The target is a DUF1579 domain-containing protein from Alphaproteobacteria, possibly represented here by a single domain. Its site combines strands rich in aromatic side chains with loops bearing both hydrophobic and charged residues. The binder is a helical minibinder of 89 residues.

Target sequence: MTMLALTLMLATPAYTVPPGLAGVAGLQGCWRVSGQVQGKDSPSIARGQWHLGQRYFTLNLRALGSDPYEAAITYGAGEKPNAIGSVFLDTFGGLYEPSLGLGELEAGGFVQRYRFTDATYLNRFSRVGTGWRWTITEQTRDKPSSVFADYHLRPTPCRGLRFDY

Starting binder: SSSSSSSLSGMSSRQRRAALRAEIRRLRRELFRLLAFLARSRAGRAFVEAFLAGTLSEDDSQFRESFAAYRAVRIQERINELERELARV

The predicted pose of the binder on its target:
Amino acid sequence: MTMLALTLMLATPAYTVPPGLAGVAGLQGCWRVSGQVQGKDSPSIARGQWHLGQRYFTLNLRALGSDPYEAAITYGAGEKPNAIGSVFLDTFGGLYEPSLGLGELEAGGFVQRYRFTDATYLNRFSRVGTGWRWTITEQTRDKPSSVFADYHLRPTPCRGLRFDY
Amino acid sequence: SSSSSSSLSGMSSRQRRAALRAEIRRLRRELFRLLAFLARSRAGRAFVEAFLAGTLSEDDSQFRESFAAYRAVRIQERINELERELARV
Repeated sequence: MTMLALTLMLATPAYTVPPGLAGVAGLQGCWRVSGQVQGKDSPSIARGQWHLGQRYFTLNLRALGSDPYEAAITYGAGEKPNAIGSVFLDTFGGLYEPSLGLGELEAGGFVQRYRFTDATYLNRFSRVGTGWRWTITEQTRDKPSSVFADYHLRPTPCRGLRFDY
Repeated sequence: SSSSSSSLSGMSSRQRRAALRAEIRRLRRELFRLLAFLARSRAGRAFVEAFLAGTLSEDDSQFRESFAAYRAVRIQERINELERELARV
């Protein structure tokens, strides 16, 4: 047994996704999105992709139609093992405190919270069969929570789907 | 509904009016901060102009689907509720 052979056996293993961030992995691929935003149908497409050697994950959402709403949400590992941080970017532009999300892995999915002064927009992602449910709930101190968006993601081939990012 | 306002317990009419006015002012400051931020981009400026003009369209998915834009609408709704309550005190 040579010293070179022993050194190769002790080499650092390849990078693996931290436990919390691994919770977004099931969003990889392309999706047909159905459901409602503010009580109105909002058919959309979505795409999840890993970047930078699986250190970040981006979910793109694009509403169907002319001049559509688009969002790009990039997830990364948080400070704690379960934690997931994010940046929520959309066609309105800008980057400010409510654009930054903090959340964690939970059973069957994960959550992200985007905070305004008196409200939090809780994004919950839950696995449902071969797809996902994605809800955005407005939480305030004074009133019961209300649903802003309720999306259902179903797998679809990526061929022919267009995203800006 | 008769207990929908938590600020009414133990307060005189003068105290209730003062509390309502203070909350309306606070919400107006928050709304202005949010609108100023949204107006920094072209899409956000279009929203802010339509919001202030009272001409928001339900069919414009770009405005309807942003929860930051929605937050501005919800703040205005809350201000309107409080102004109606103030008128009754």

All structures and changes in binding described here come from computation, and none has been confirmed by measurement. Each variant is made from, and compared with, the best design so far.

## Variant 1

What is modeled here is S41H/E58Q, and it appears to leave binding about the same. Both swaps lie in binder loops. H41 gives up serine's hydrogen bond to the backbone of target F92 and rests against G93 and G94. Q58 still touches target K40 but, being neutral, forms no salt bridge. Neither polar bond seems essential, and the starting design stays.

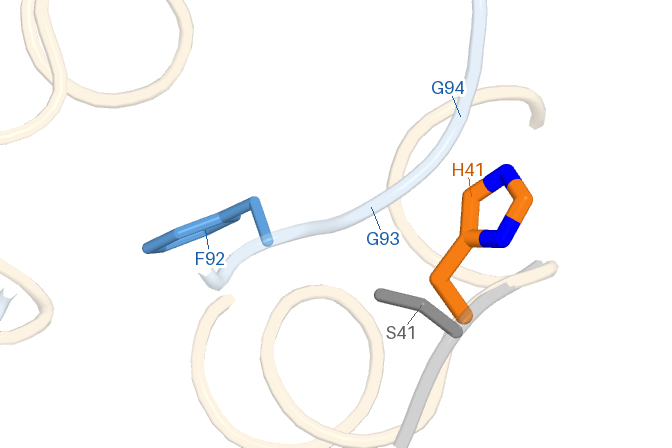
S41H near target F92, G93 and G94, with the old side chain gray, the new one orange and target residues blue. Throughout, dashed lines are the polar contacts of just the one model drawn; a bond that most other predictions lack is treated as absent in the text.

## Variant 2

The change is F37I/R71Y, and the predicted hold on the target is tighter. In helix 1, I37 meets target Y96 as phenylalanine did. In helix 4, Y71 forfeits arginine's salt bridge to target E138, keeps its contacts with F116, A119 and Y121, and hydrogen-bonds to the D118 backbone. A ring plausibly suits this aromatic patch, although either swap could be responsible. Both are carried forward.

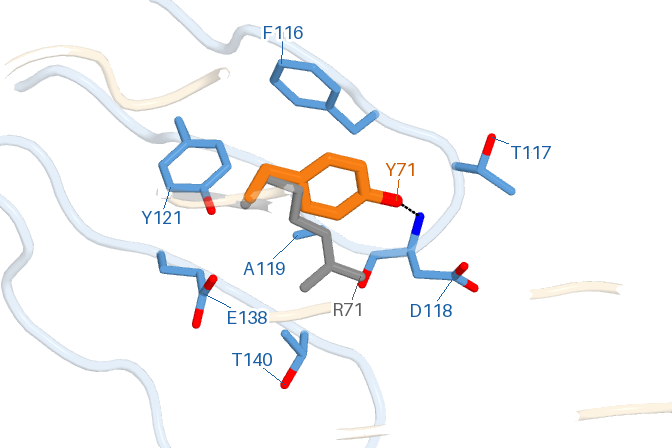
R71Y among target F116, D118, A119, Y121 and E138.

## Variant 3

The S3A/F67M/A68Q variant is predicted to bind more strongly. Binder residue 3 stays off the interface. In helix 4, flexible M67 occupies phenylalanine's pocket among target F88, Y114, Y121, I136 and F148, though it no longer reaches F116. Q68 trades alanine's contact with F116 for hydrogen bonds to target D90, Y96 and the G93 backbone. That network may explain the gain, but no swap is tested alone. This becomes the best design so far.

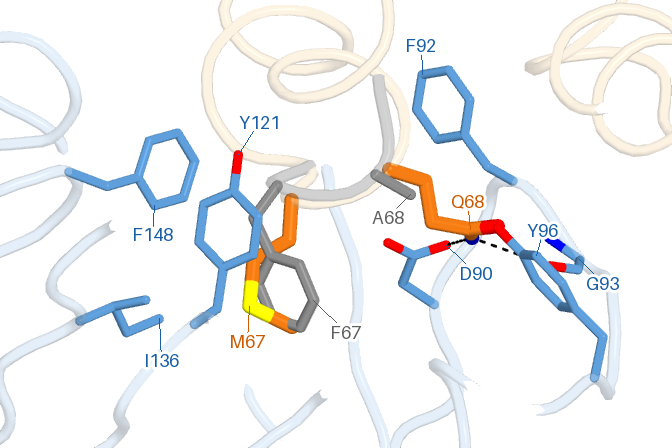
F67M/A68Q with target D90, G93, Y96, Y121, I136 and F148.

## Variant 4

Modeling L34Q/Q62S suggests greatly impaired binding. In helix 1, L34 lay against target Y96, a contact that polar glutamine fails to keep. In helix 3, Q62 only grazed the target, and serine has no lasting contact. Losing the hydrophobic partner of Y96 seems the likelier cause, and the swaps are dropped.

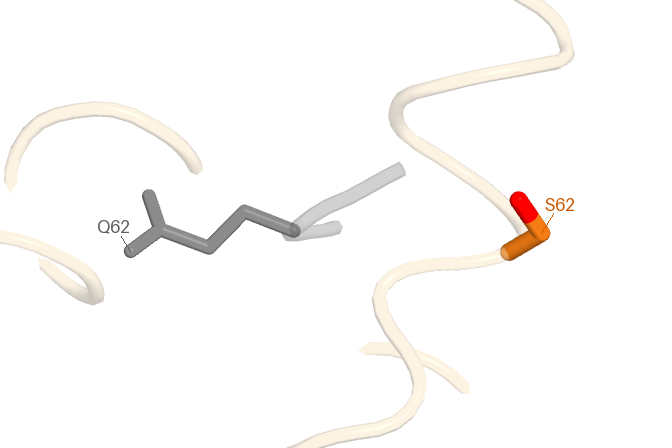
Q62S, with the old binder laid onto the new pose and no target residue close enough to draw.

## Variant 5

With R26M/S61N, the predicted hold is looser. Methionine cannot reproduce the salt bridge from R26, in helix 1, to target D118. In helix 3, N61 loses serine's faint contact with target Y69. The missing charge pair probably matters more, and neither swap is kept.

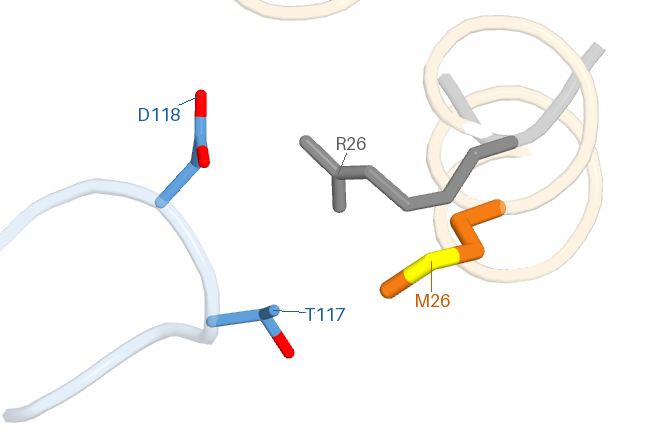
R26M beside target T117 and D118.

## Variant 6

The Q62M/R64V variant is expected to bind less strongly. From helix 3, R64 stretches along target V37, Q38 and K40, hydrogen-bonding to S42 and the V37 backbone. Short V64 retains only the main-chain bond to Q38 and now touches F92, while M62 finds no partner. This target loop seems to favor arginine's reach and polar tip, and the variant is set aside.

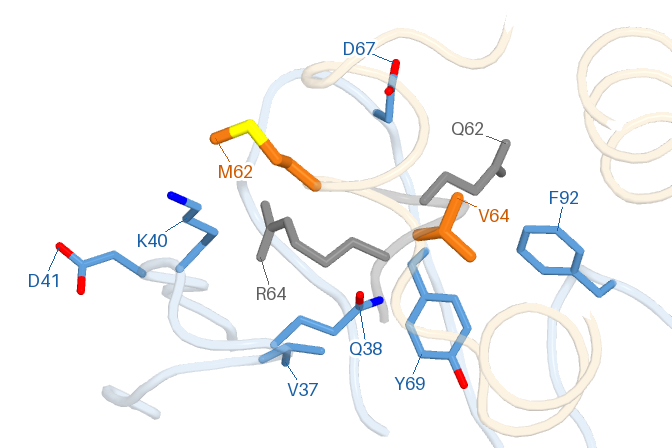
R64V/Q62M near target V37, Q38, K40, Y69 and F92.

## Variant 7

S9A/F63Y/E65P is modeled next and appears to leave binding essentially unaffected. Binder residue 9 has no lasting target contact. In helix 3, Y63 preserves the ring contact with target F92. P65 still meets target Y69 but loses glutamate's contact with V37 and hydrogen bond to S42. These positions seem tolerant, and the best design so far stands.

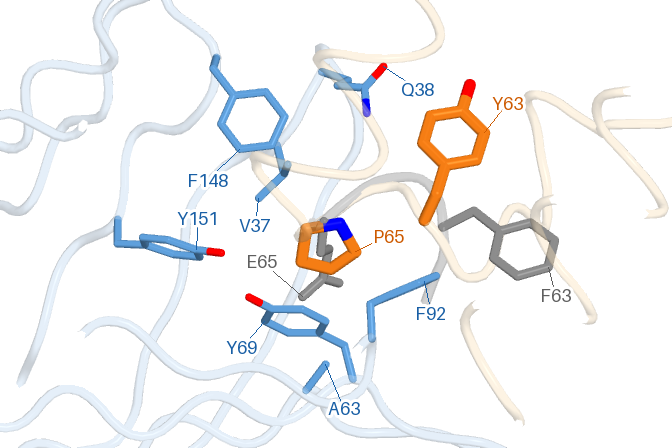
E65P/F63Y near target V37, Y69 and F92.

## Variant 8

The change is R26Q/D59S/M67I, and the predicted hold is much looser. Q26 loses the salt bridge to target D118, and S59, in a loop, loses a marginal contact with K40. The binder shifts, and I67 makes none of methionine's pocket contacts. Branching near the backbone may fit this pocket poorly, though the lost charge could also contribute. The swaps are discarded.

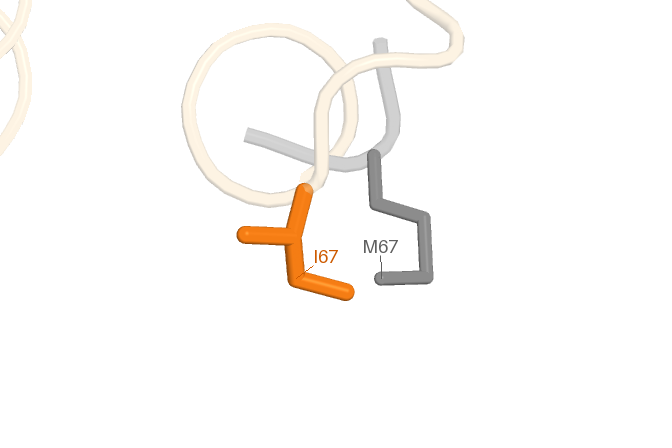
M67I, with the old binder laid onto the new pose and no target residue near enough to show.

## Variant 9

The E30L/R64K/Q68N variant is predicted to bind far less strongly. In helix 1, L30 touches target T117 without glutamate's hydrogen bond. K64 gains a salt bridge to target D67 but loses arginine's bonds to V37 and S42. N68, shorter than glutamine, bonds to target Y96 but no longer to D90 or G93. Even conservative swaps can apparently undo bonds that depend on length and geometry, and none is retained.

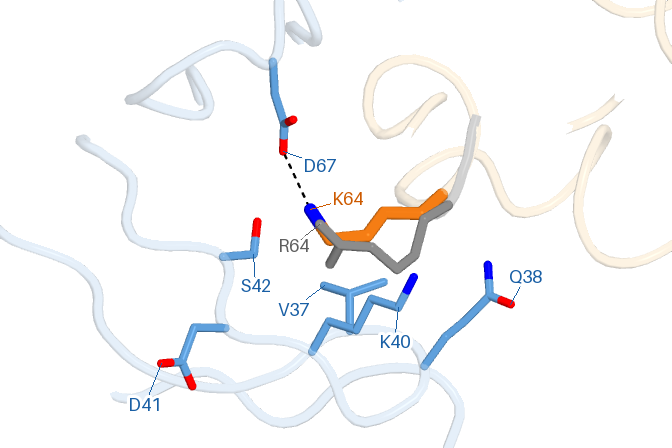
R64K among target V37, Q38, K40, S42 and D67.

## Variant 10

In the model, L34A/Y70D appears to impair binding. A34 falls short of target Y96. In helix 4, Y70 lay against target Q38, Y121 and F148. Aspartate still meets both rings and hydrogen-bonds to Y121, but loses Q38 and brings negative charge near E138. Lost packing and repulsion may both count, and the swaps are left behind.

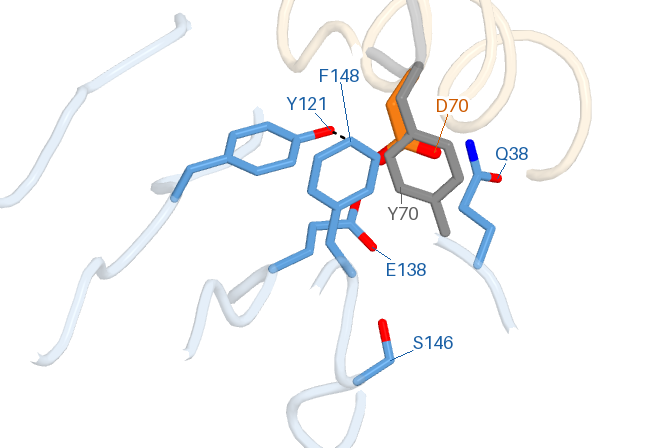
Y70D among target Q38, Y121, E138 and F148.

## Variant 11

For D59N/A69R, the predicted hold is much looser. N59 loses aspartate's slight contact with target K40. In helix 4, A69 sat against target F92, which the far larger arginine only brushes. The binder shifts, and its L38 and F63 also leave F92, suggesting that position 69 has little room. Neither swap is adopted.

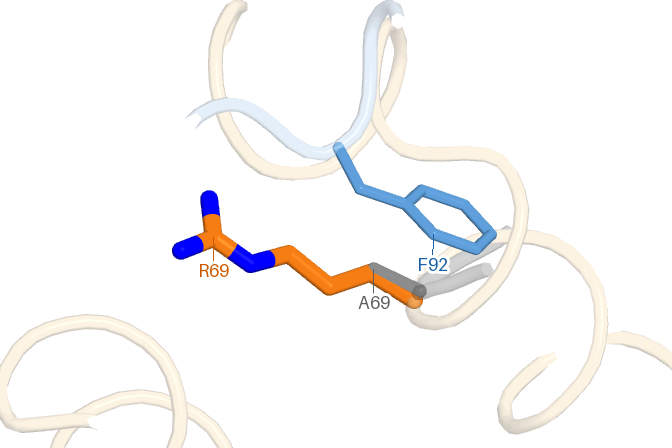
A69R beside target F92, with the old binder laid onto the new pose.

## Variant 12

The L38A/S61D/Y71E variant is computed to bind less strongly. In helix 1, A38 still touches target F92, with a smaller side chain, while D61 has no steady partner. E71 hydrogen-bonds to target Y121 but loses tyrosine's bonds to the T117 and D118 backbone and sits near E138. As at position 70, an acid seems a poor substitute for a ring. The best design so far is unchanged.

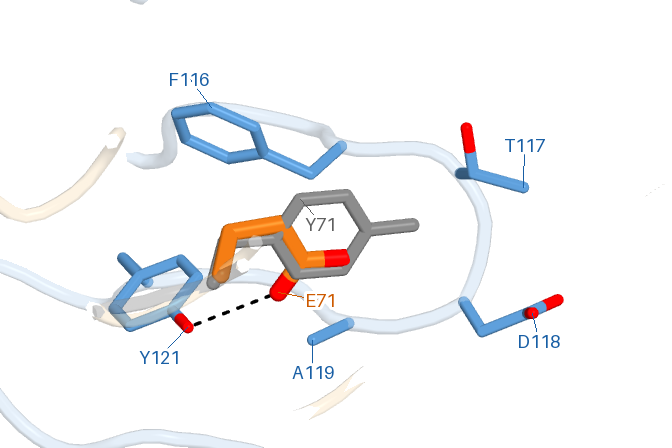
Y71E with target F116, T117, D118, A119 and Y121.

## Variant 13

L38N/A43R/R74L, when modeled, appears to impair binding severely. Previously, binder L38 lay against target F92, A43 in helix 2 skimmed T91 and F92, and R74 in helix 4 formed a salt bridge with E138. The variant cannot be placed reliably on the target, so its contacts are unknown and no single cause can be identified. It is not carried forward.

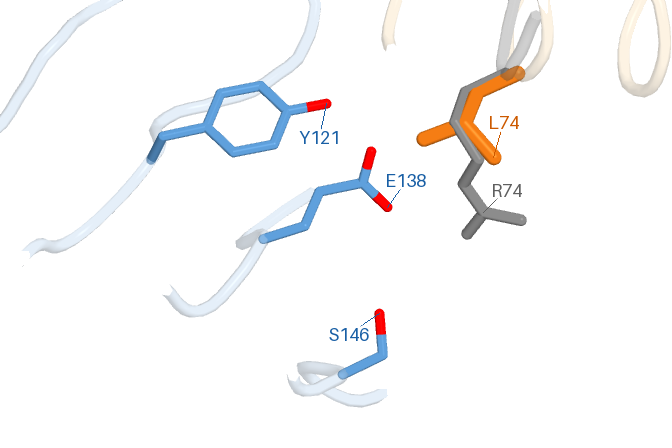
R74L near target Y121, E138 and S146, with the variant laid onto the earlier design's pose.

## Variant 14

The change is L27R/S41K, and the predicted hold is far looser. In helix 1, R27 turns a glancing contact with target D118 into a salt bridge, while binder Y71 stops packing against that residue. K41 touches target G93 and loses the bond to F92, but so did H41 without evident cost. The contacts do not clearly explain so large a decline, and the swaps are dropped.

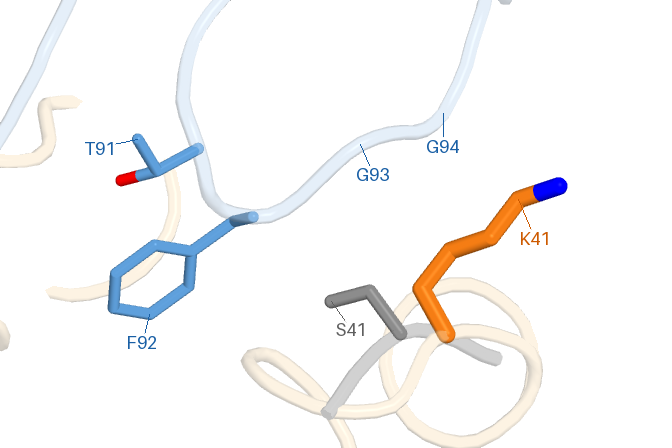
S41K beside target T91, F92, G93 and G94.

## Variant 15

The Q15E/M67P/Q68S variant is expected to bind less strongly. Residue 15, in helix 1, remains off the interface. P67 keeps target F88, Y121 and F148 but misses Y114 and I136. S68 touches target F116 and makes none of glutamine's hydrogen bonds. Both side chains appear too short for their sites, and the variant is set aside.

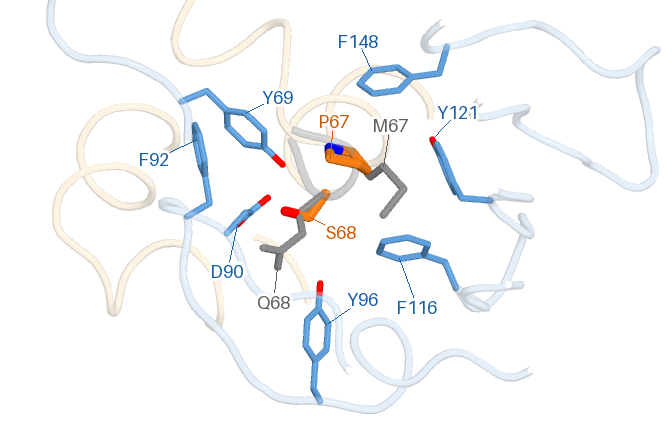
M67P/Q68S with target D90, Y96, F116, Y121 and F148.

## Variant 16

What is modeled is R64Q/M67P/Y70R, and it appears to weaken binding greatly. Q64 retains only the main-chain bond to target Q38. P67 reaches just Y121 and F148 in the target's pocket, and R70 keeps only F148 of tyrosine's partners. Packing thins at neighboring sites together, which probably accounts for the decline. None of the swaps is kept.

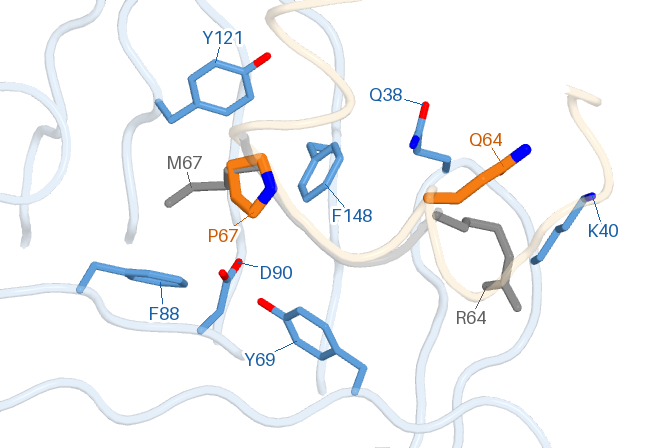
M67P/R64Q near target Q38, K40, F88, Y121 and F148.

## What the predictions favor

The best design overall is variant 3, which carries S3A/F37I/F67M/A68Q/R71Y and is predicted to bind far more strongly than the starting binder.

Final binder: SSASSSSLSGMSSRQRRAALRAEIRRLRRELFRLLAILARSRAGRAFVEAFLAGTLSEDDSQFRESMQAYYAVRIQERINELERELARV

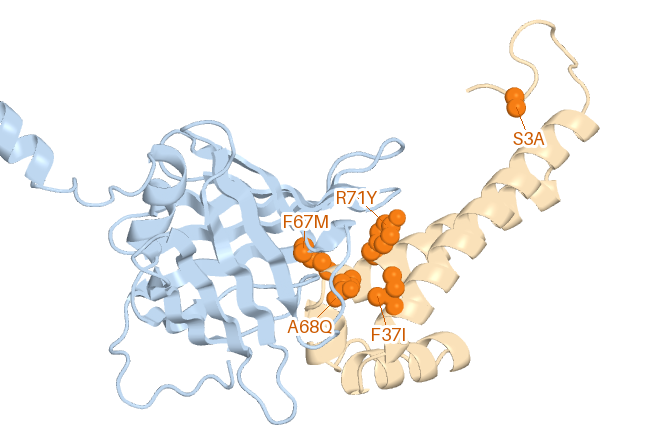
The final complex, with the target pale blue, the binder pale orange and side chains that differ from the start as orange spheres.

Because the swaps come in groups, preferences at single positions are inferences. The predictions favor an interface centered on binder helix 4: methionine at 67 in the hydrophobic pocket, glutamine at 68 reaching target D90, G93 and Y96, a small residue at 69 against F92, and tyrosines at 70 and 71 beside Y121. Around this core they favor leucine at 34 against target Y96, arginine at 26 opposite D118, and arginine at 64 along the loop from V37 to S42. Binder positions 63 and 65 appear more forgiving, and the salt bridge from 58 seems dispensable.

The changes to avoid are isoleucine or proline at 67, shortening glutamine at 68, bulk at 69, acids at 70 or 71 near target E138, small or polar residues at 34, and loss of arginine at 26 or 64.